Scientist: The target is a CopG-type ribbon-helix-helix domain protein from the Asgard group, and the site is a mostly helical surface with adjoining loops.

The target sequence is: MITMSVLSVRIDKELEEKIKFLMEKQKIVDKSAYIRKLLAESIKDELLDYLSKEIENRNISIWKAAEIAQMSLRGMMHELAKRNIMIYDERALNEDLSFAKKEG

The starting minibinder, 65 residues long, is: MDDIAELEALNESDMSIGELAERARRIKRRILRRLIAADEDERAEIKTNLYLAHDLFFDLAMRAQ

Structure prediction before any mutation:
């Protein structure tokens, strides 16, 4: 079951005029759909920024963050890389590799 | 056998946190050995799997203490 809610916000005339300008130039006719798309994209970015910081601070795992963001694990790894967040740095990797070689 | 699928199955299991952490550690070690043996074409994918296994192991180990 998919439900929709109504969100009402007051926007100033300047912002509304920018929205109308962009819709006209891009030949977008459905204002509600356009606003929903922009909002979804912005919220996704904000959510990823928040989750990335939580991962960096070790408050949540990548596995949990991917669940919250409703994305694949590899997708979450990509977003972390874009933000230069490395939870398993090169020194730790090299130490693990060296240790694994000795244990054979 | 897909290392990520094994890790996902482990994450959904009802074993104790200590048992999960030990299983994740063994999977991480296995991936490390694959990385050592891998040719250049395979390394990027294996490193991605290794990072995810490391993350899961660390999460479980923190919760187990």
């Amino acid at each position: 079951m998919i439900t929709m809610s109504v969100l009402s916000v007051r926007i100033d005339k300047e912002l509304e005029e920018k929205i109308k300008f962009l819709m006209e130039k891009q030949k977008i006719v459905d204002k509600s759909a356009y606003i929903r798309k922009l909002l979804a994209e912005s919220i996704k970015d904000e959510l990823l920024d928040y989750l990335s910081k939580e991962i960096e601070n070790r408050n949540i795992s990548i596995w949990k963050a991917a669940e919250i963001a409703q994305m694949s694990l590899r997708g979450m790894m990509h977003e972390l890389a874009k933000r230069n967040i490395m939870i398993y740095d090169e020194r730790a990797l090299n130490e693990d590799l060296s240790f694994a070689k000795k244990e054979g | 056998m897909d290392d990520i699928a094994e890790l996902e199955a482990l994450n959904e299991s009802d074993m104790s946190i200590g048992e999960l952490a030990e299983r994740a550690r063994r999977i991480k070690r296995r991936i490390l050995r694959r990385l050592i043996a891998a040719d250049e074409d395979e390394r990027a994918e294996i490193k991605t799997n290794l990072y995810l296994a490391h993350d899961l192991f660390f999460d479980l180990a923190m919760r187990a203490q």

How do they meet?

Colleague: Binder helix 1 rests against target W63 and L73, and helix 2 follows the target helix from D96 to E103. Helix 3 reaches target S61 through W63, along with R74, M77 and Y88. Every structure we discuss, and every gain, loss or tie, is computed rather than measured.

Scientist: Each round is compared with the best so far, the working design. Is the E45D variant worth synthesizing for tighter binding?

Colleague: Probably not; predicted binding looks unchanged. On helix 3, glutamate forms a salt bridge with target R74, while the shorter aspartate makes no lasting contact. That bridge seems dispensable here. The binder keeps E45.

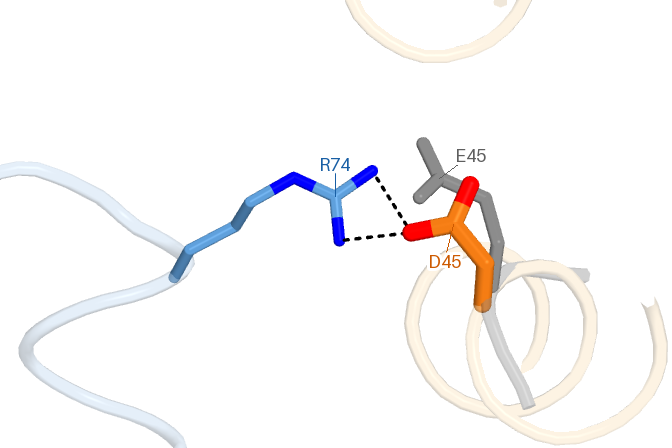
E45D beside target R74, with the old side chain gray, the new one orange and target residues blue. In every panel, a dashed line is a polar contact in that particular model; the text counts only contacts that most of the models share.

Scientist: Claim: L7W makes a better binder. Agree or disagree?

Colleague: Disagree; it's predicted to be about equal. Either side chain on helix 1 lies against target W63. Binder F58 and D59 gain contacts in the target's I60–S61 loop without evident benefit, so leucine stays.

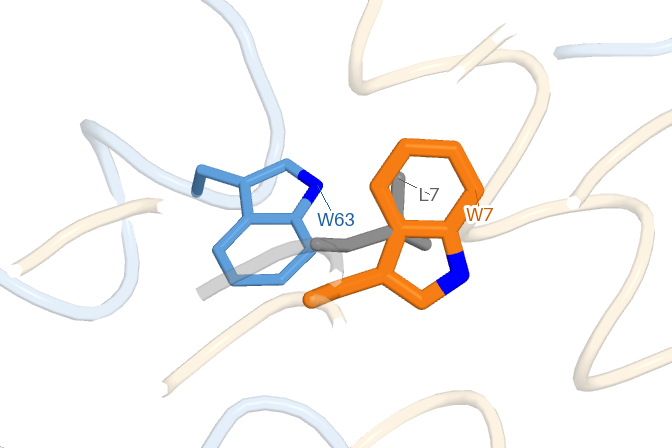
L7W beside target W63.

Scientist: Quick question: does L52W/H54V improve binding?

Colleague: No, it's predicted to bind worse, and we keep neither substitution. On helix 3, L52 nestles against target L73 and M77, and H54 against target Y88. The variant can't be placed reliably. Tryptophan may be too bulky, but the two effects aren't separable.

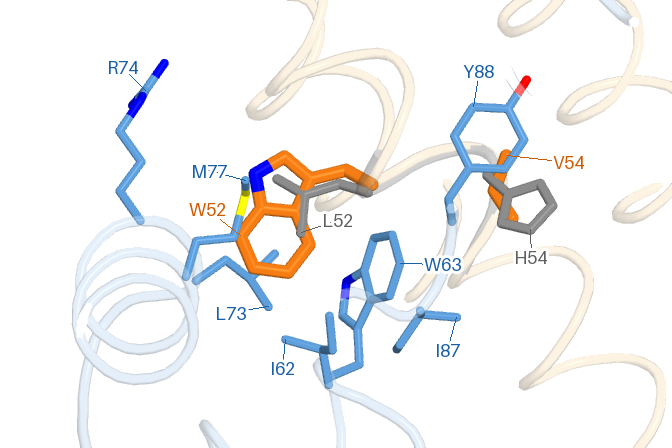
L52W/H54V with target W63, L73, M77 and Y88.

Scientist: If H54T were the only difference, would binding remain the same?

Colleague: No, predicted binding increases greatly, and this becomes the working design. Histidine leans on target Y88, whereas threonine only grazes target D96. Binder K47, Y51 and F58 gain contacts with target L93, I62 and I60, respectively, while binder L50 leaves target Y88 and Y51 leaves target M77. The smaller residue may let helix 3 settle more favorably.

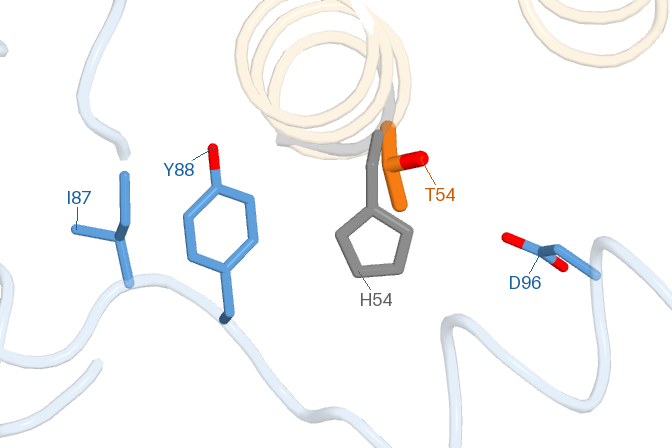
H54T with target I87, Y88 and D96.

Scientist: Does I4F/D59E make the association less stable?

Colleague: Yes, far less stable in the prediction, so both are dropped. On helix 1, phenylalanine meets target L73 and R74 more fully than isoleucine. On helix 3, glutamate keeps aspartate's hydrogen bond to target S61 but loses W63. Binder E45's bridge to target R74 and M62's contact with target I60 also go. Either substitution could be responsible.

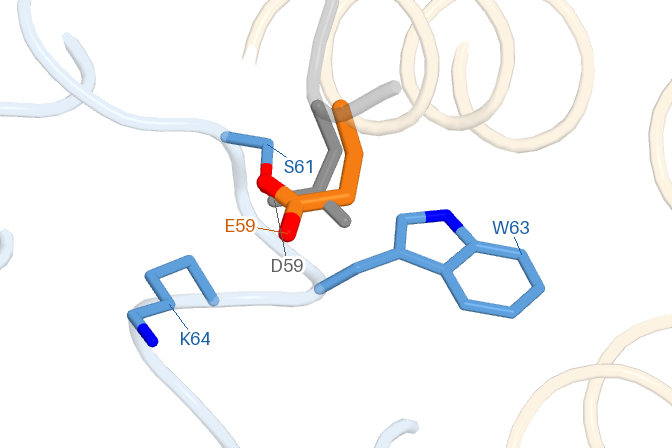
D59E with target S61, W63 and K64.

Scientist: Is L50A/M62L worth making for tighter binding?

Colleague: Yes, likely worth it: predicted binding improves, and both helix 3 substitutions carry forward. Position 50 still only brushes target L93, and position 62 still rests on target I60. Binder Y51 trades target I62 for L93, which may suit its ring better, though neither substitution can take sole credit.

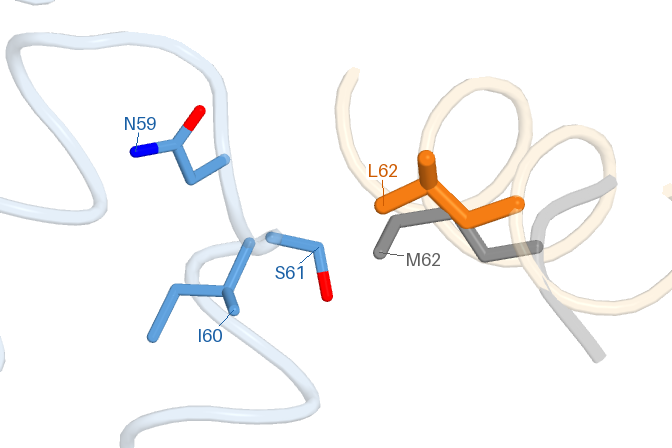
M62L with target N59, I60 and S61.

Scientist: Claim: Y51K/L56I binds better than the working design. Agree or disagree?

Colleague: Disagree; it's predicted to be far worse, and is set aside. On helix 3, Y51 contacts target Y88, D89 and L93, and L56 contacts target W63. The variant's placement is too uncertain to read. Losing the aromatic ring could hurt, as could isoleucine's branching near the helical backbone.

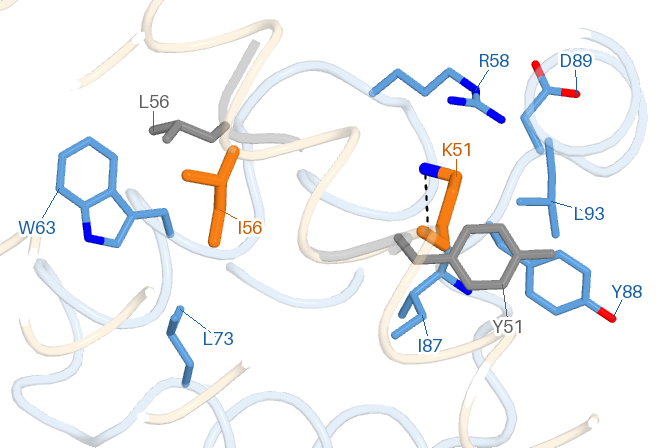
Y51K/L56I with target W63, Y88, D89 and L93.

Scientist: Does R29M/L56I make it bind better?

Colleague: No, predicted binding is far worse, so neither stays. Beforehand, R29 on helix 2 only skims target E103, while L56 meets target W63. Again, no dependable arrangement emerges. Sharing L56I with the previous round makes that substitution suspect, but doesn't isolate it.

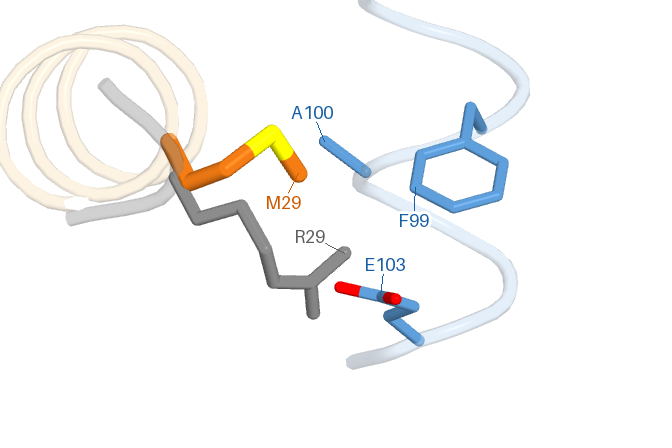
R29M with target F99, A100 and E103.

Scientist: With only E8F/L56Y changed, would binding remain the same?

Colleague: Yes, it's expected to stay about level, so the working design stands. On helix 1, phenylalanine retains glutamate's contact with target W63 but loses L73. Tyrosine, like leucine, meets target W63, while binder N11 loses it. Position 56 apparently accommodates a ring, at least in this pairing.

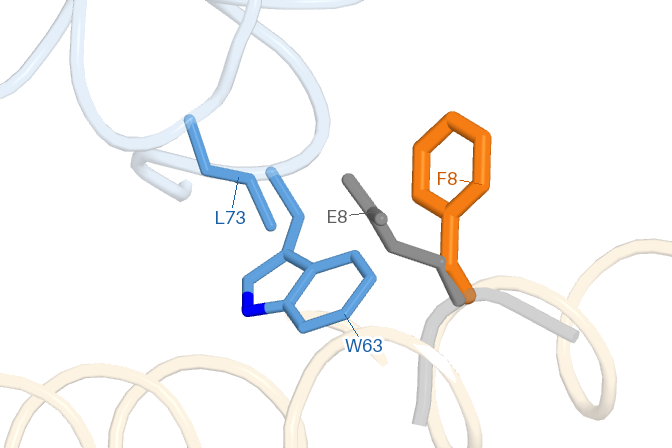
E8F with target W63 and L73.

Scientist: Does N11D/L35G destabilize the association?

Colleague: No, computed stability is about the same, and neither is adopted. Position 11 on helix 1 still touches target W63. On helix 2, glycine gives up most of leucine's contact with target L93 and L97. Binder N49 and Y51 lose contacts too, but binder R43 gains a salt bridge to target E90 and reaches L93, perhaps compensating.

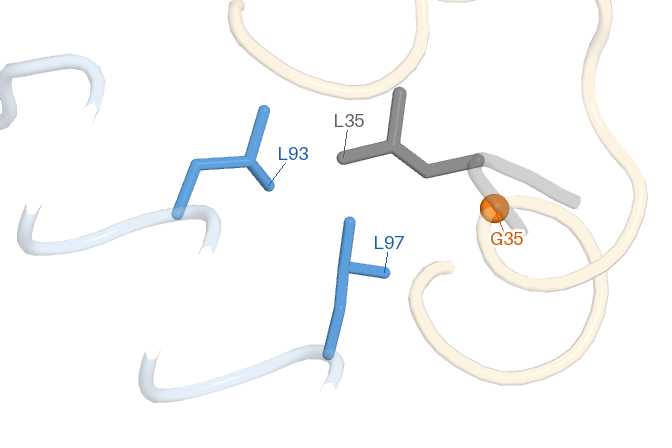
L35G with target L93 and L97.

Scientist: Would N11Q be worth synthesizing for tighter binding?

Colleague: No, it's predicted to bind far worse, so asparagine stays. Glutamine keeps target W63 and reaches L73, hydrogen bonding to its backbone. However, binder E8 loses target W63, binder N49 loses its hydrogen bond to target R74, and binder F58 leaves target I60. The longer side chain may gain its contacts by displacing others.

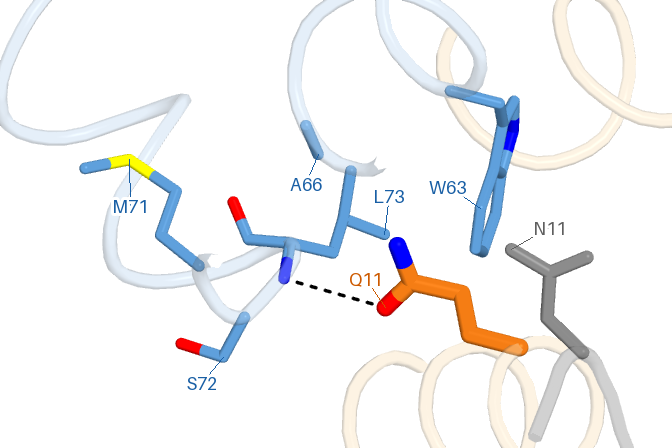
N11Q with target W63 and L73, the old binder overlaid on the new pose.

Scientist: Claim: I36L/Y51K is the better binder. Agree or disagree?

Colleague: Disagree; modelled binding falls sharply, and both are discarded. On helix 2, leucine keeps target L97 and K101 but loses A100. Lysine meets target I87 and Y88, giving up tyrosine's contacts with D89 and L93, and binder D55 loses its hold on target W63. Both variants containing Y51K fare badly, suggesting the ring matters, though neither changes it alone.

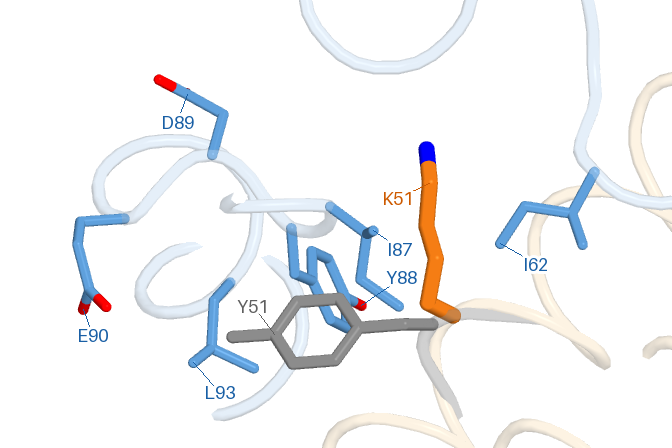
Y51K with target I87, Y88, D89 and L93.

Scientist: Quick question: does E45D/L56F improve binding?

Colleague: Yes, predicted binding goes up, and both join the working design. Aspartate keeps the salt bridge to target R74 this time and adds a backbone hydrogen bond with it. Phenylalanine replaces leucine against target W63, while binder F58 leaves target I60. Aromatic contact plausibly helps, since E45D alone is neutral earlier, but that comparison uses a different background.

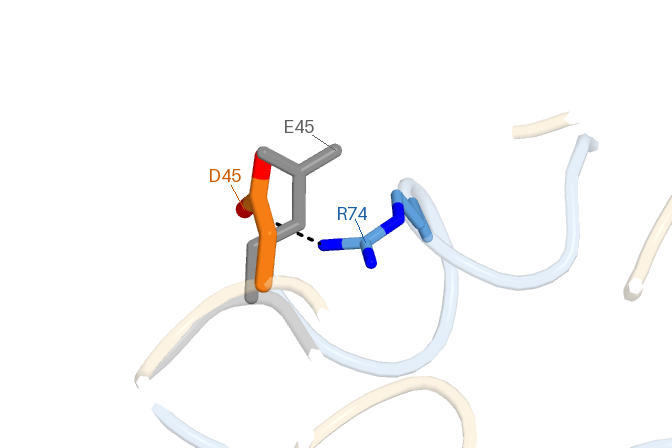
E45D beside target R74.

Scientist: If L52Y/L62Y were the only difference, would binding hold steady?

Colleague: No, it's predicted to drop steeply, so both leucines stay. Binder Y52 adds contact with target R74 and a hydrogen bond to L73's backbone, but binder Y62 leaves target I60 and scarcely reaches N59. Binder E8, L35 and D45 also lose interactions. Either ring may be too large for its spot.

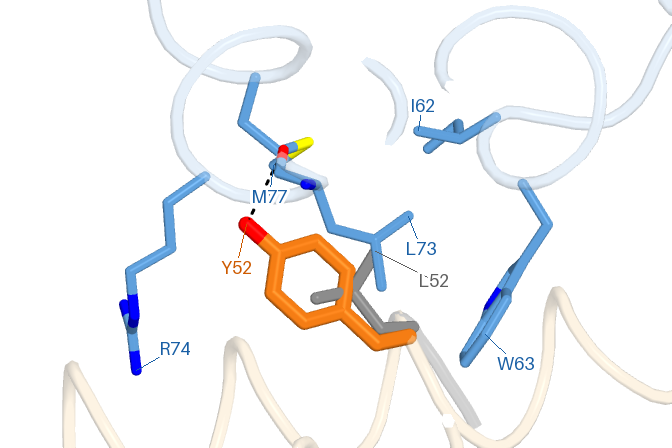
L52Y with target W63, L73, R74 and M77.

Scientist: Does I36L alone make the association less stable?

Colleague: No, predicted stability is about the same, and isoleucine remains. Both isomers cover target L97, A100 and K101. That tolerance points further toward Y51K as the trouble in their earlier pairing.

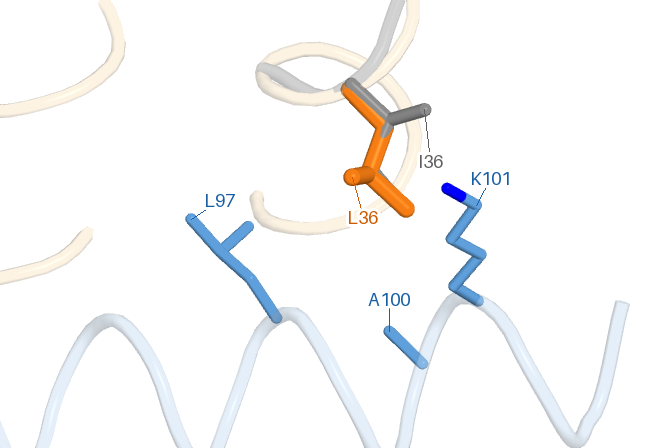
I36L with target L97, A100 and K101.

Scientist: Is D59T worth making if I want tighter binding?

Colleague: No, it's expected to bind worse, so aspartate stays. Threonine still hydrogen bonds to target S61 and touches W63, but fits less closely against S61. New contacts from binder T48 and F58 don't make up the difference. Aspartate's shape or charge may suit this loop edge better.

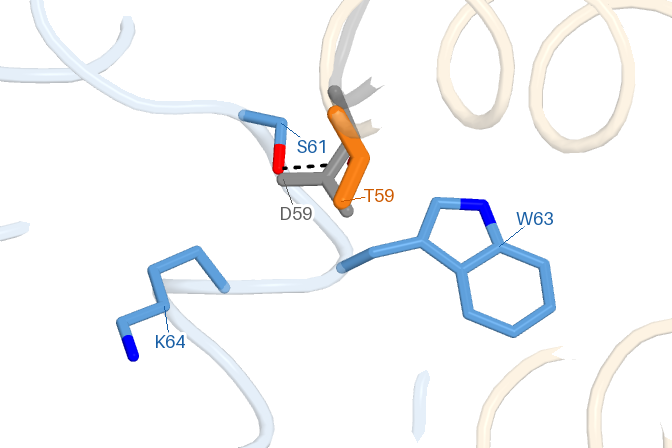
D59T with target S61, W63 and K64.

Scientist: Claim: L35E improves on the working design. Agree or disagree?

Colleague: Disagree; predicted binding weakens, and leucine is kept. Glutamate touches target L97 but loses L93, while binder L32 and I36 lose target A100 and L97, respectively. Since glycine is tolerated in an earlier pair, the cost may come from placing a charge against this greasy patch.

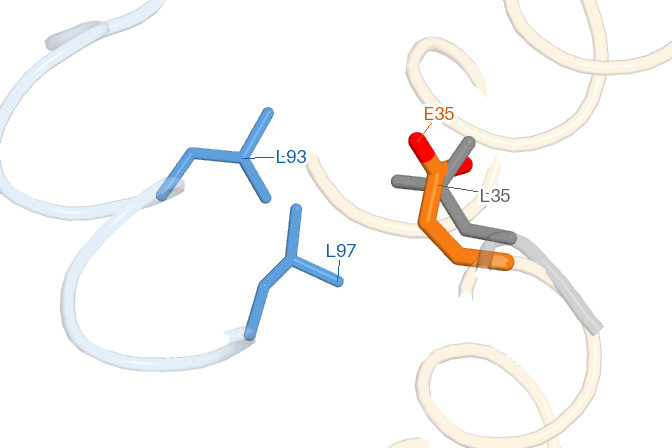
L35E with target L93 and L97.

Scientist: Does E8L make it bind the target better?

Colleague: No, computed binding stays about the same, and glutamate remains. Both side chains lie against target W63 and L73, suggesting that this contact doesn't need the charge.

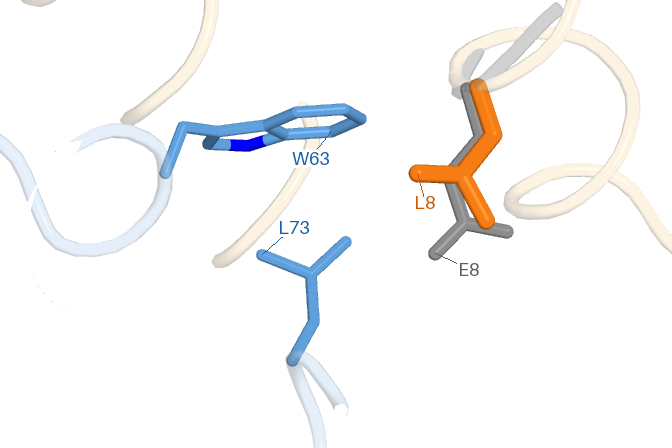
E8L with target W63 and L73.

Scientist: With L35F/L52I as the only change, would binding remain the same?

Colleague: Yes, roughly, according to the prediction, so neither is adopted. Phenylalanine covers target L93 and L97 as leucine does. Isoleucine keeps position 52's contacts and also presses against target W63 and R74. Binder T54 and D55 gain target Y88, and binder Y51 trades target L93 for M77. The contacts don't explain why no gain follows.

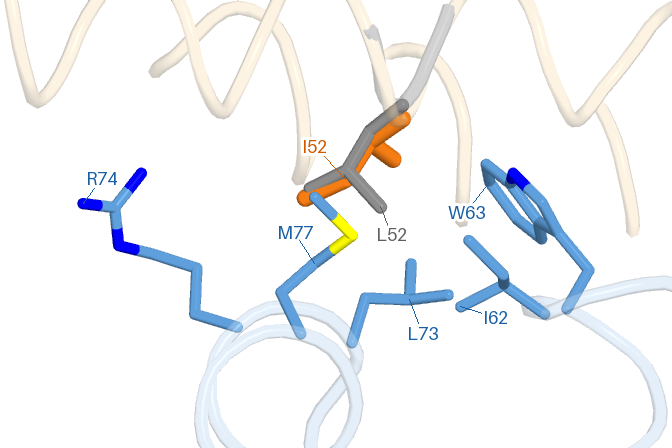
L52I with target W63, L73, R74 and M77.

Scientist: Which design comes out best overall?

Colleague: The one carrying E45D/L50A/H54T/L56F/M62L. It's predicted to bind far better than the start, with a confidently modelled interface.

Its sequence is: MDDIAELEALNESDMSIGELAERARRIKRRILRRLIAADEDERADIKTNAYLATDFFFDLALRAQ

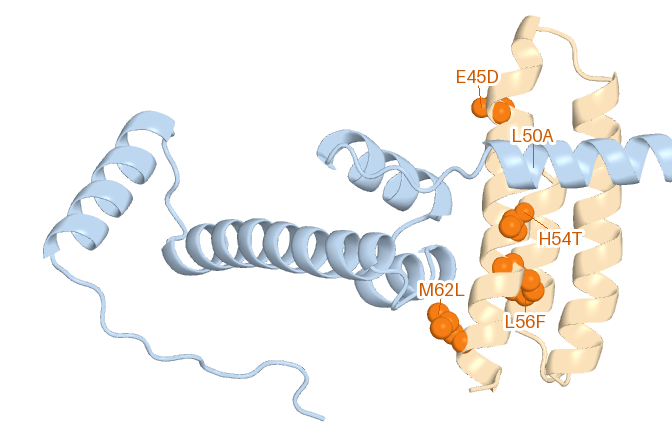
The final complex, with the target pale blue, the binder pale orange and the side chains of E45D/L50A/H54T/L56F/M62L as orange spheres.

Scientist: So what does this target want from a binder?

Colleague: The predictions favor hydrophobic contact along helix 3: phenylalanine at 56 against target W63, leucine or isoleucine at 52 against target L73 and M77, tyrosine at 51 against target Y88 and L93, and leucine at 62 against target I60. Threonine at 54 gives the clearest single gain, apparently by letting its neighbors fit. On helix 2, nonpolar residues at 32, 35 and 36 cover the target's L93, L97 and A100 patch, while helix 1 tolerates some variety at 7 and 8.

Polar contacts surround these. Binder D55 hydrogen bonds to the target backbone at I62 and W63, binder D59 to target S61, and binder D45 and N49 engage target R74. Binder K28, R29 and K47 pair with target D96, E103 and E90, respectively.

The predictions disfavor glutamate at 35, glutamine at 11 and threonine at 59. On evidence from paired substitutions only, they also argue against lysine at 51, isoleucine at 56 and large rings at 52 or 62. They favor side chains that preserve the fit of the whole interface over ones that add a local contact at its expense.